# A minibinder against an actinomycete flavodoxin-like protein

The starting design was a 64-residue helical minibinder, set against a flavodoxin-like domain-containing protein from Actinomycetes. The target sequence may cover only one domain of that protein.

Target: MEPSHRRTERCLVAHESLFGNTRLVAEAVAAGIEESGIDTRVADVRDPRTGHPGPGTDLVVLAAPTHAFSLSRPDSRSDALRRGATGTPERGLREWLCRWLEEGGPTRPCVAVLDTRVTRVRRLPGASGRIARLLRAQGYRVLDEPTTFLVRDVEGPLVDGEVERAREWGHRLAEELTPAGAGPAGTRT

Starting design: MNYKGLSAKEKIDLEEDENDFKLLEAYYKLSGEAEKVKKMTPEEIRKEVKKLNPDIEKKLEEAN

All structures and outcomes below were predicted by a structural model and remain unverified by experiment.

The binder's helix 1 ran from a nonpolar patch on the target's helices (L97, C98, L101, L134) past several arginines (R73, R94, R130, R133). Its helix 3 lay along the target loops carrying F69, V121 and L124, and both helices met F69. Each variant was built on the template, meaning the best design up to that point, and compared with it. Substitutions always refer to the binder.

## K11Q + E57D

K11, in helix 1, hydrogen-bonded to the target's Q138, while E57, in helix 3, lay against its F69, V121 and L124. The predicted effect of K11Q + E57D was to reduce binding. The model could not place this variant reliably. Both side chains became shorter and may have fallen short of their partners, but neither can be blamed individually. The template was unchanged.

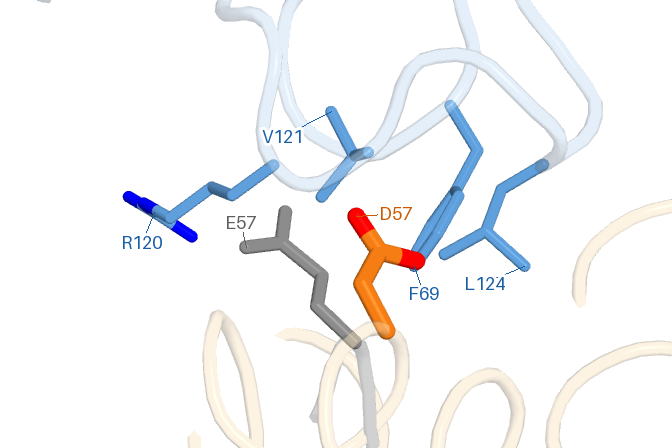
E57D near target F69, R120, V121 and L124, with the variant laid onto the earlier design's pose (old side chain gray, new one orange, target residues blue). The close-ups each come from a single predicted structure, whose polar contacts are dashed; the text goes by what most predictions agree on, which may be fewer bonds.

## N53E

N53, in helix 3, rested on the target's F69. The N53E complex was predicted to be tighter than the template's. Glutamate kept that contact, reached the target's A68 and hydrogen-bonded to its backbone. The extra length probably let it cover more of the loop while presenting an acceptor to the main chain. This variant became the template.

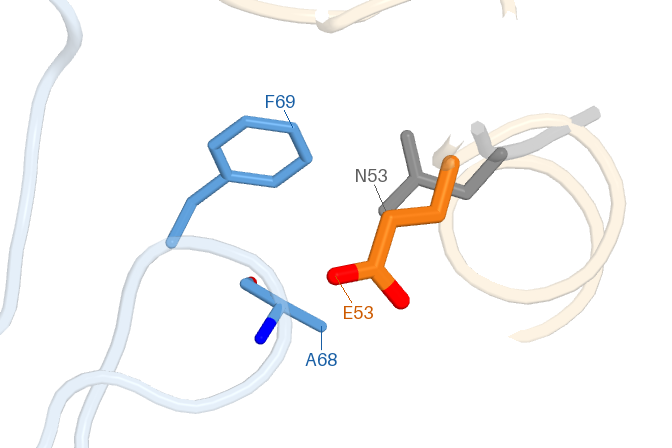
N53E with target A68 and F69.

## Y3I + A8Q

Y3, in the N-terminal loop, covered the target's L134 and A137, and A8, in helix 1, sat against its C98, L101 and E102. Modelled binding after Y3I + A8Q was weaker. I3 found no stable partner. Q8 left C98 and hydrogen-bonded to the target's Q138, which the binder's K11 no longer contacted. Lost nonpolar cover or the displacement of K11 could be responsible. Neither substitution was kept.

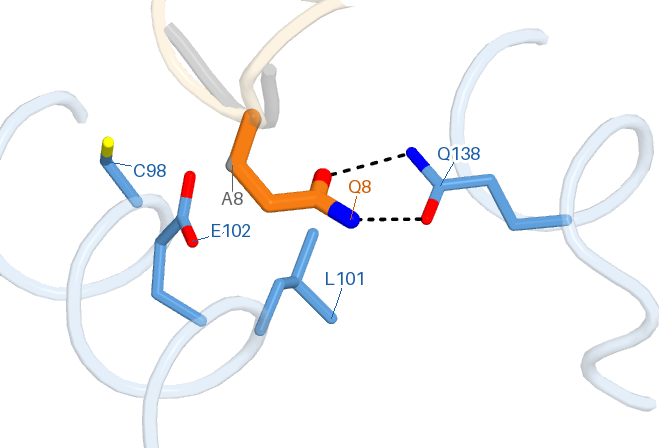
A8Q with target C98, L101, E102 and Q138.

## E57F

In this template, E57 lay along the target's F69, V121 and L124 and formed a salt bridge with its R120. E57F was predicted to reduce binding sharply. The ring still touched F69 and V121, but not L124 or R120. The binder's L23 also came away from target P125, and its E53 from F69. A rigid, bulky ring may have unsettled the fit across both loops, besides removing the charge. Glutamate stayed.

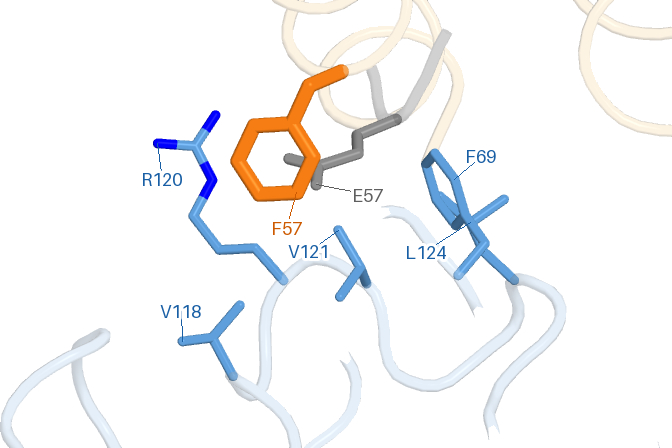
E57F with target F69, V118, R120, V121 and L124.

## E53R

E53 touched the target's A68 and F69 and hydrogen-bonded to the A68 backbone. The E53R complex was computed to be looser than the template's. Arginine reached both residues but lost the hydrogen bond, suggesting that length alone was not enough. A positive charge may also suit this arginine-rich target poorly. E53 was retained.

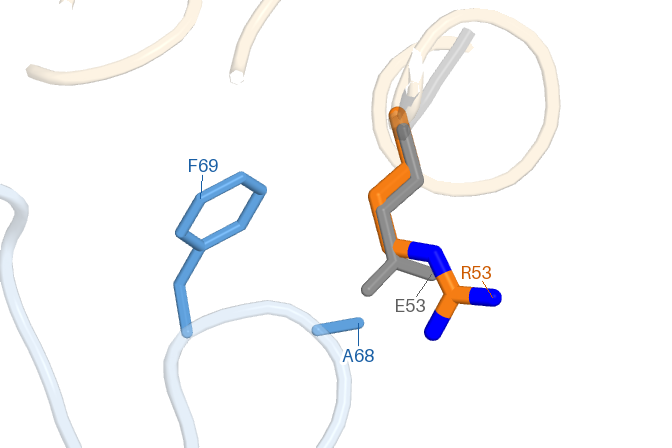
E53R with target A68 and F69.

## L23D

L23, in helix 1, contacted the target's F69 and P125. Predicted binding after L23D was much weaker, and no dependable binding arrangement emerged. A carboxylate between a phenyl ring and a proline would give up water with little in return, which probably explains the loss. The substitution was dropped.

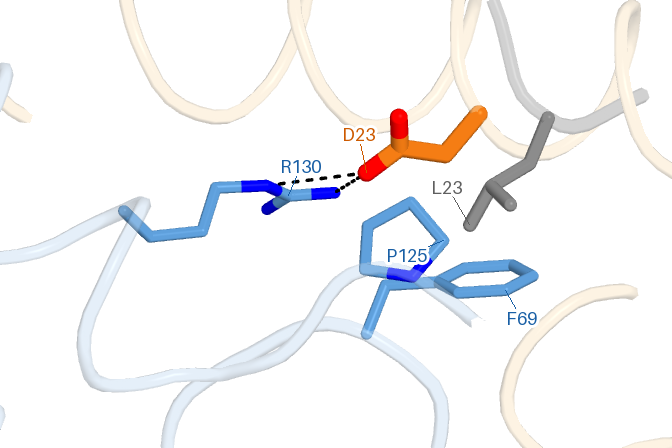
L23D with target F69, P125 and R130.

## I12Y

I12, in helix 1, nestled against the target's L97, C98 and L134. I12Y did essentially nothing to predicted binding. Tyrosine kept C98 and L134 and exchanged L97 for R94. The binder's K9 gained contacts with target C98 and E102, while its Y3 lost L134 and A137 and its A8 lost C98. The patch apparently accepted a larger ring, with gains and losses cancelling. The template kept isoleucine.

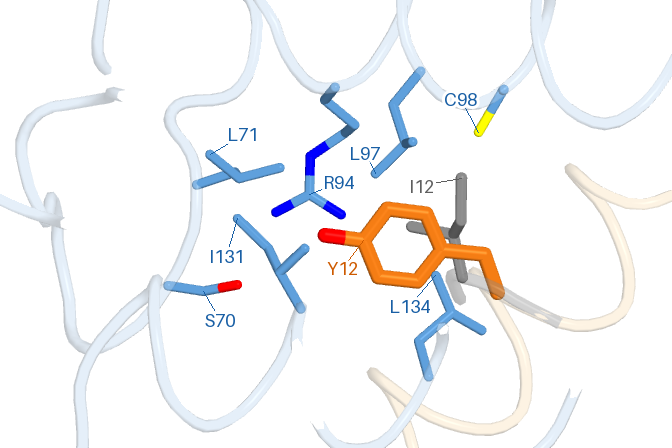
I12Y with target S70, L71, R94, L97, C98, I131 and L134.

## D13S + E53M

D13, in helix 1, only grazed the target's R94, while E53 held the A68 backbone and touched F69. The D13S + E53M complex was predicted to be far looser than the template's. S13 had no lasting contact, and M53 touched A68 and F69 without the hydrogen bond. The binder's L23 and V49 also lost target P125 and F69, respectively. The missing bond echoes E53R, but removing the acid at position 13 may have mattered too. Both were discarded.

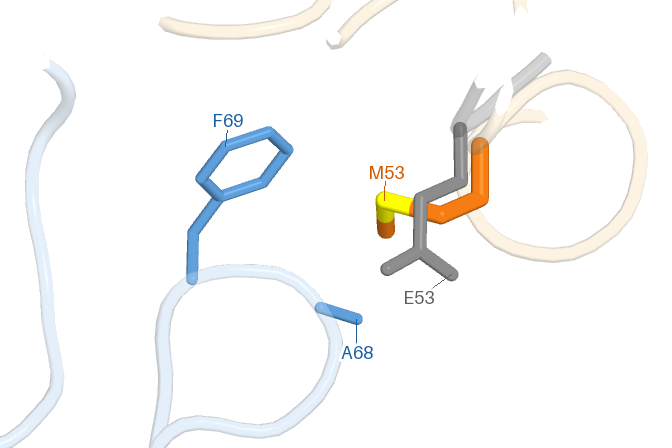
E53M with target A68 and F69.

## K11L + E16R

K11 hydrogen-bonded to the target's Q138. E16, also in helix 1, hydrogen-bonded to its S70 and formed salt bridges with R73, R94 and R130. Computed binding after K11L + E16R was much weaker, and the model could not settle on a placement. Arginine at position 16 would face like charges, and leucine at position 11 cannot make the side-chain hydrogen bond. Either could account for the result, and the template stood.

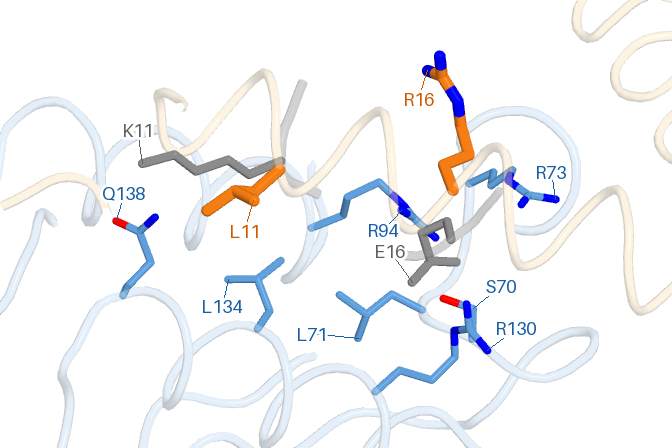
E16R and K11L with target S70, L71, R73, R94, R130, L134 and Q138.

## K50Y

K50, in helix 3, formed a salt bridge with the target's D75. The predicted effect of K50Y was to improve binding. Tyrosine lay against the target's A68 and S76 and hydrogen-bonded to D79. In helix 1, E16 gained contacts with target S70 and L71, and N19 with P125, although the E15–R133 and E57–R120 binder–target salt bridges were lost. The gain may have come from the ring or from this wider resettling. K50Y was carried forward.

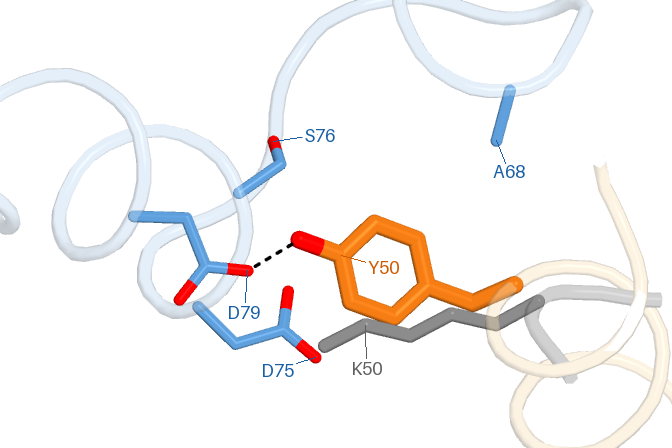
K50Y with target A68, D75, S76 and D79.

## E16L + L23V

E16 now hydrogen-bonded to the target's S70 and the L71 backbone and paired with R73 and R94. L23 still met the target's F69 and P125. The E16L + L23V complex was modelled as tighter than the template's. L16 settled against target L71 and R130, and V23 kept both of leucine's partners. The binder's I12 gained target L101, and its E15 regained the R133 salt bridge.

Position 16 may be enclosed enough that nonpolar contact outweighs salt bridges, which come at the cost of stripping water from the charges. Since the substitutions came together, neither can take the credit alone. Both entered the template.

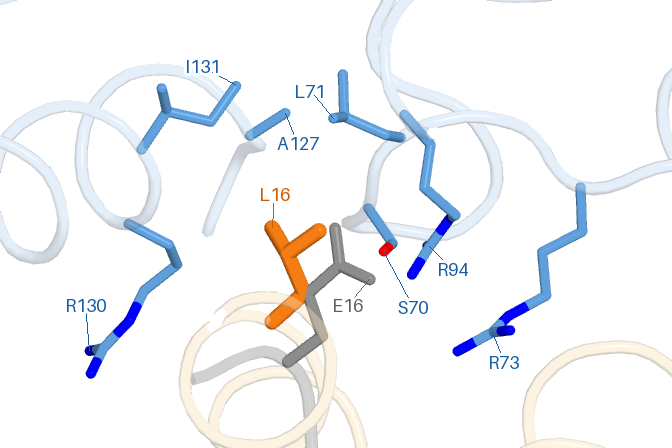
E16L with target S70, L71, R73, R94, A127, R130 and I131.

## D20L

D20, in helix 1, made only marginal contact with the target's A68. Predicted binding after D20L was stronger. Leucine merely brushed the target's A68, F69 and S70, so the contacts do not explain the gain. Removing a charge from the edge of a nonpolar loop may have helped, as may leucine's greater preference for helices. D20L joined the template.

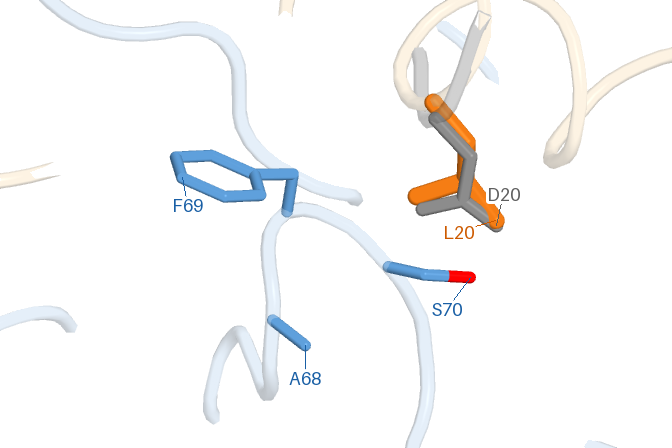
D20L with target A68, F69 and S70.

## I56M

I56, in helix 3, leaned on the target's F69. I56M left predicted binding about where it was. Methionine only skimmed the ring, and the binder's N19 lost its packing against it. The position seemed to tolerate a looser nonpolar contact. Isoleucine remained.

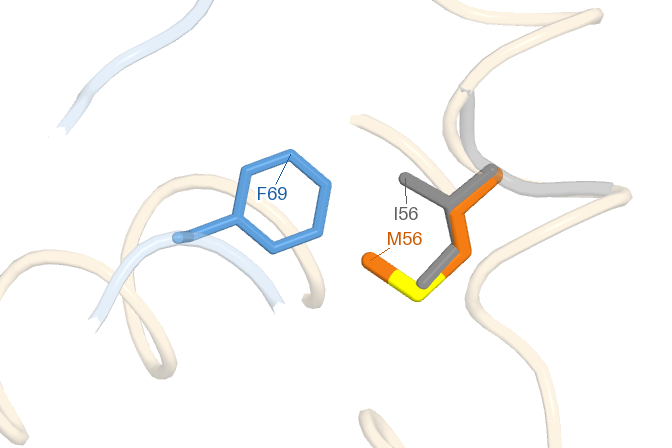
I56M with target F69.

## Y50K

Y50 lay against the target's S76 and D79 and hydrogen-bonded to D79. The Y50K complex was predicted to be about as tight as the template's. The restored lysine formed salt bridges with both D75 and D79, whereas earlier it had reached only D75. That may be why tyrosine's advantage disappeared in this background, and it suggests that engaging D79 mattered more than the ring. The template kept tyrosine.

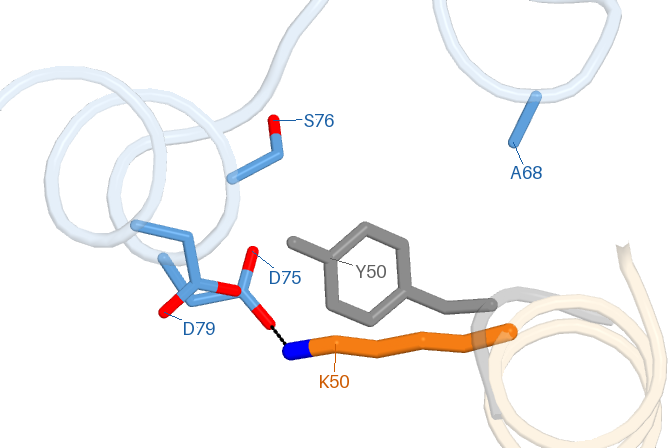
Y50K with target A68, D75, S76 and D79.

## D17E + L20R

D17, in helix 1, was just within reach of the target's R73, and L20 lightly touched its A68, F69 and S70. Modelled binding after D17E + L20R was weaker. E17 remained peripheral. R20 hydrogen-bonded to the target backbone at H67, A68 and L71, but brought its charge close to R73 and R94. The binder's Y50 also lost its hydrogen bond to D79. Repulsion and the cost of burying a charge may have outweighed the new bonds, though L20R was not tested alone. Neither was adopted.

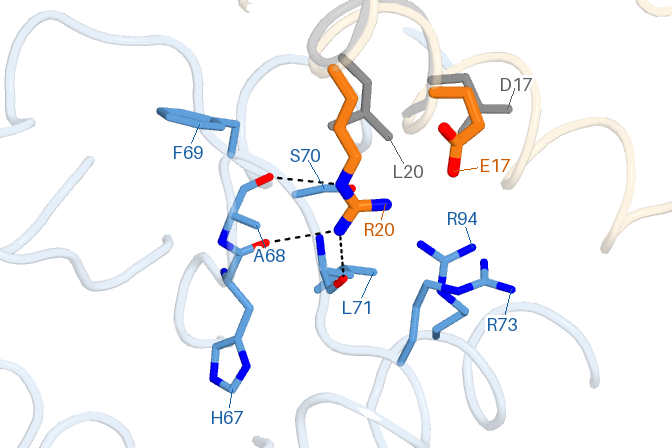
L20R and D17E with target H67, A68, F69, S70, L71, R73 and R94.

## I12E

I12 by now touched the target's L97, C98, L101 and L134. The computed effect of I12E was to reduce binding. Glutamate kept only L101 and L134, and the binder's Y3 lost L134 and A137. Tyrosine had also displaced Y3 without a net penalty, so a charge in the nonpolar patch is the likelier cause. The template was unchanged.

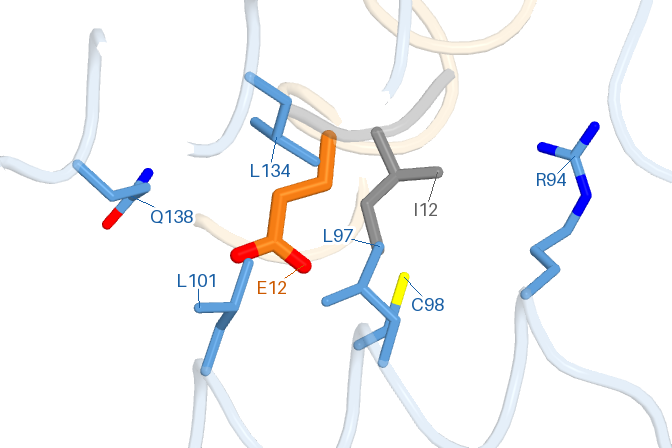
I12E with target R94, L97, C98, L101, L134 and Q138.

## The design with E16L + D20L + L23V + K50Y + N53E

The best design overall was the template established by D20L. It was predicted to bind far better than the starting design, and its interface was modelled with confidence.

Final design: MNYKGLSAKEKIDLELDENLFKVLEAYYKLSGEAEKVKKMTPEEIRKEVYKLEPDIEKKLEEAN

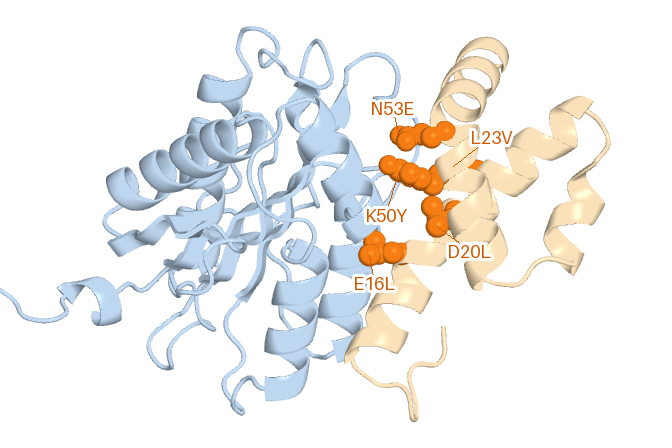
The whole final complex, with the target pale blue, the binder pale orange and the side chains that differ from the start as orange spheres.

## What this target wants from a binder

The predictions favor a nonpolar face on helix 1. Position 12 suited isoleucine or tyrosine against the target's L97–C98 region and L134, and position 23 suited leucine or valine against its F69 and P125. Leucine was also favored at position 20 and, together with V23, at position 16.

On helix 3, they favor glutamate at position 53 to hydrogen-bond to the target's A68 backbone, and glutamate at position 57 to lie along F69 and V121 towards R120. Position 50 suited tyrosine or lysine when the side chain reached target D79, and position 56 accepted isoleucine or methionine.

The binder's Y3, A8, K11 and D13 look worth keeping, although each was changed only as part of a pair. E15, paired with target R130 and R133, and N19, hydrogen-bonded to the backbone of F69 and G126, also carried the final interface but were never varied.

The predictions disfavor acids at positions 12 and 23, phenylalanine at 57 and arginine at 53. Arginine at 16 or 20 is also suspect, on evidence from paired substitutions only. Despite the target's many arginines, the favored design had fewer acids on the contact face of helix 1 than the start, with nonpolar side chains in their place.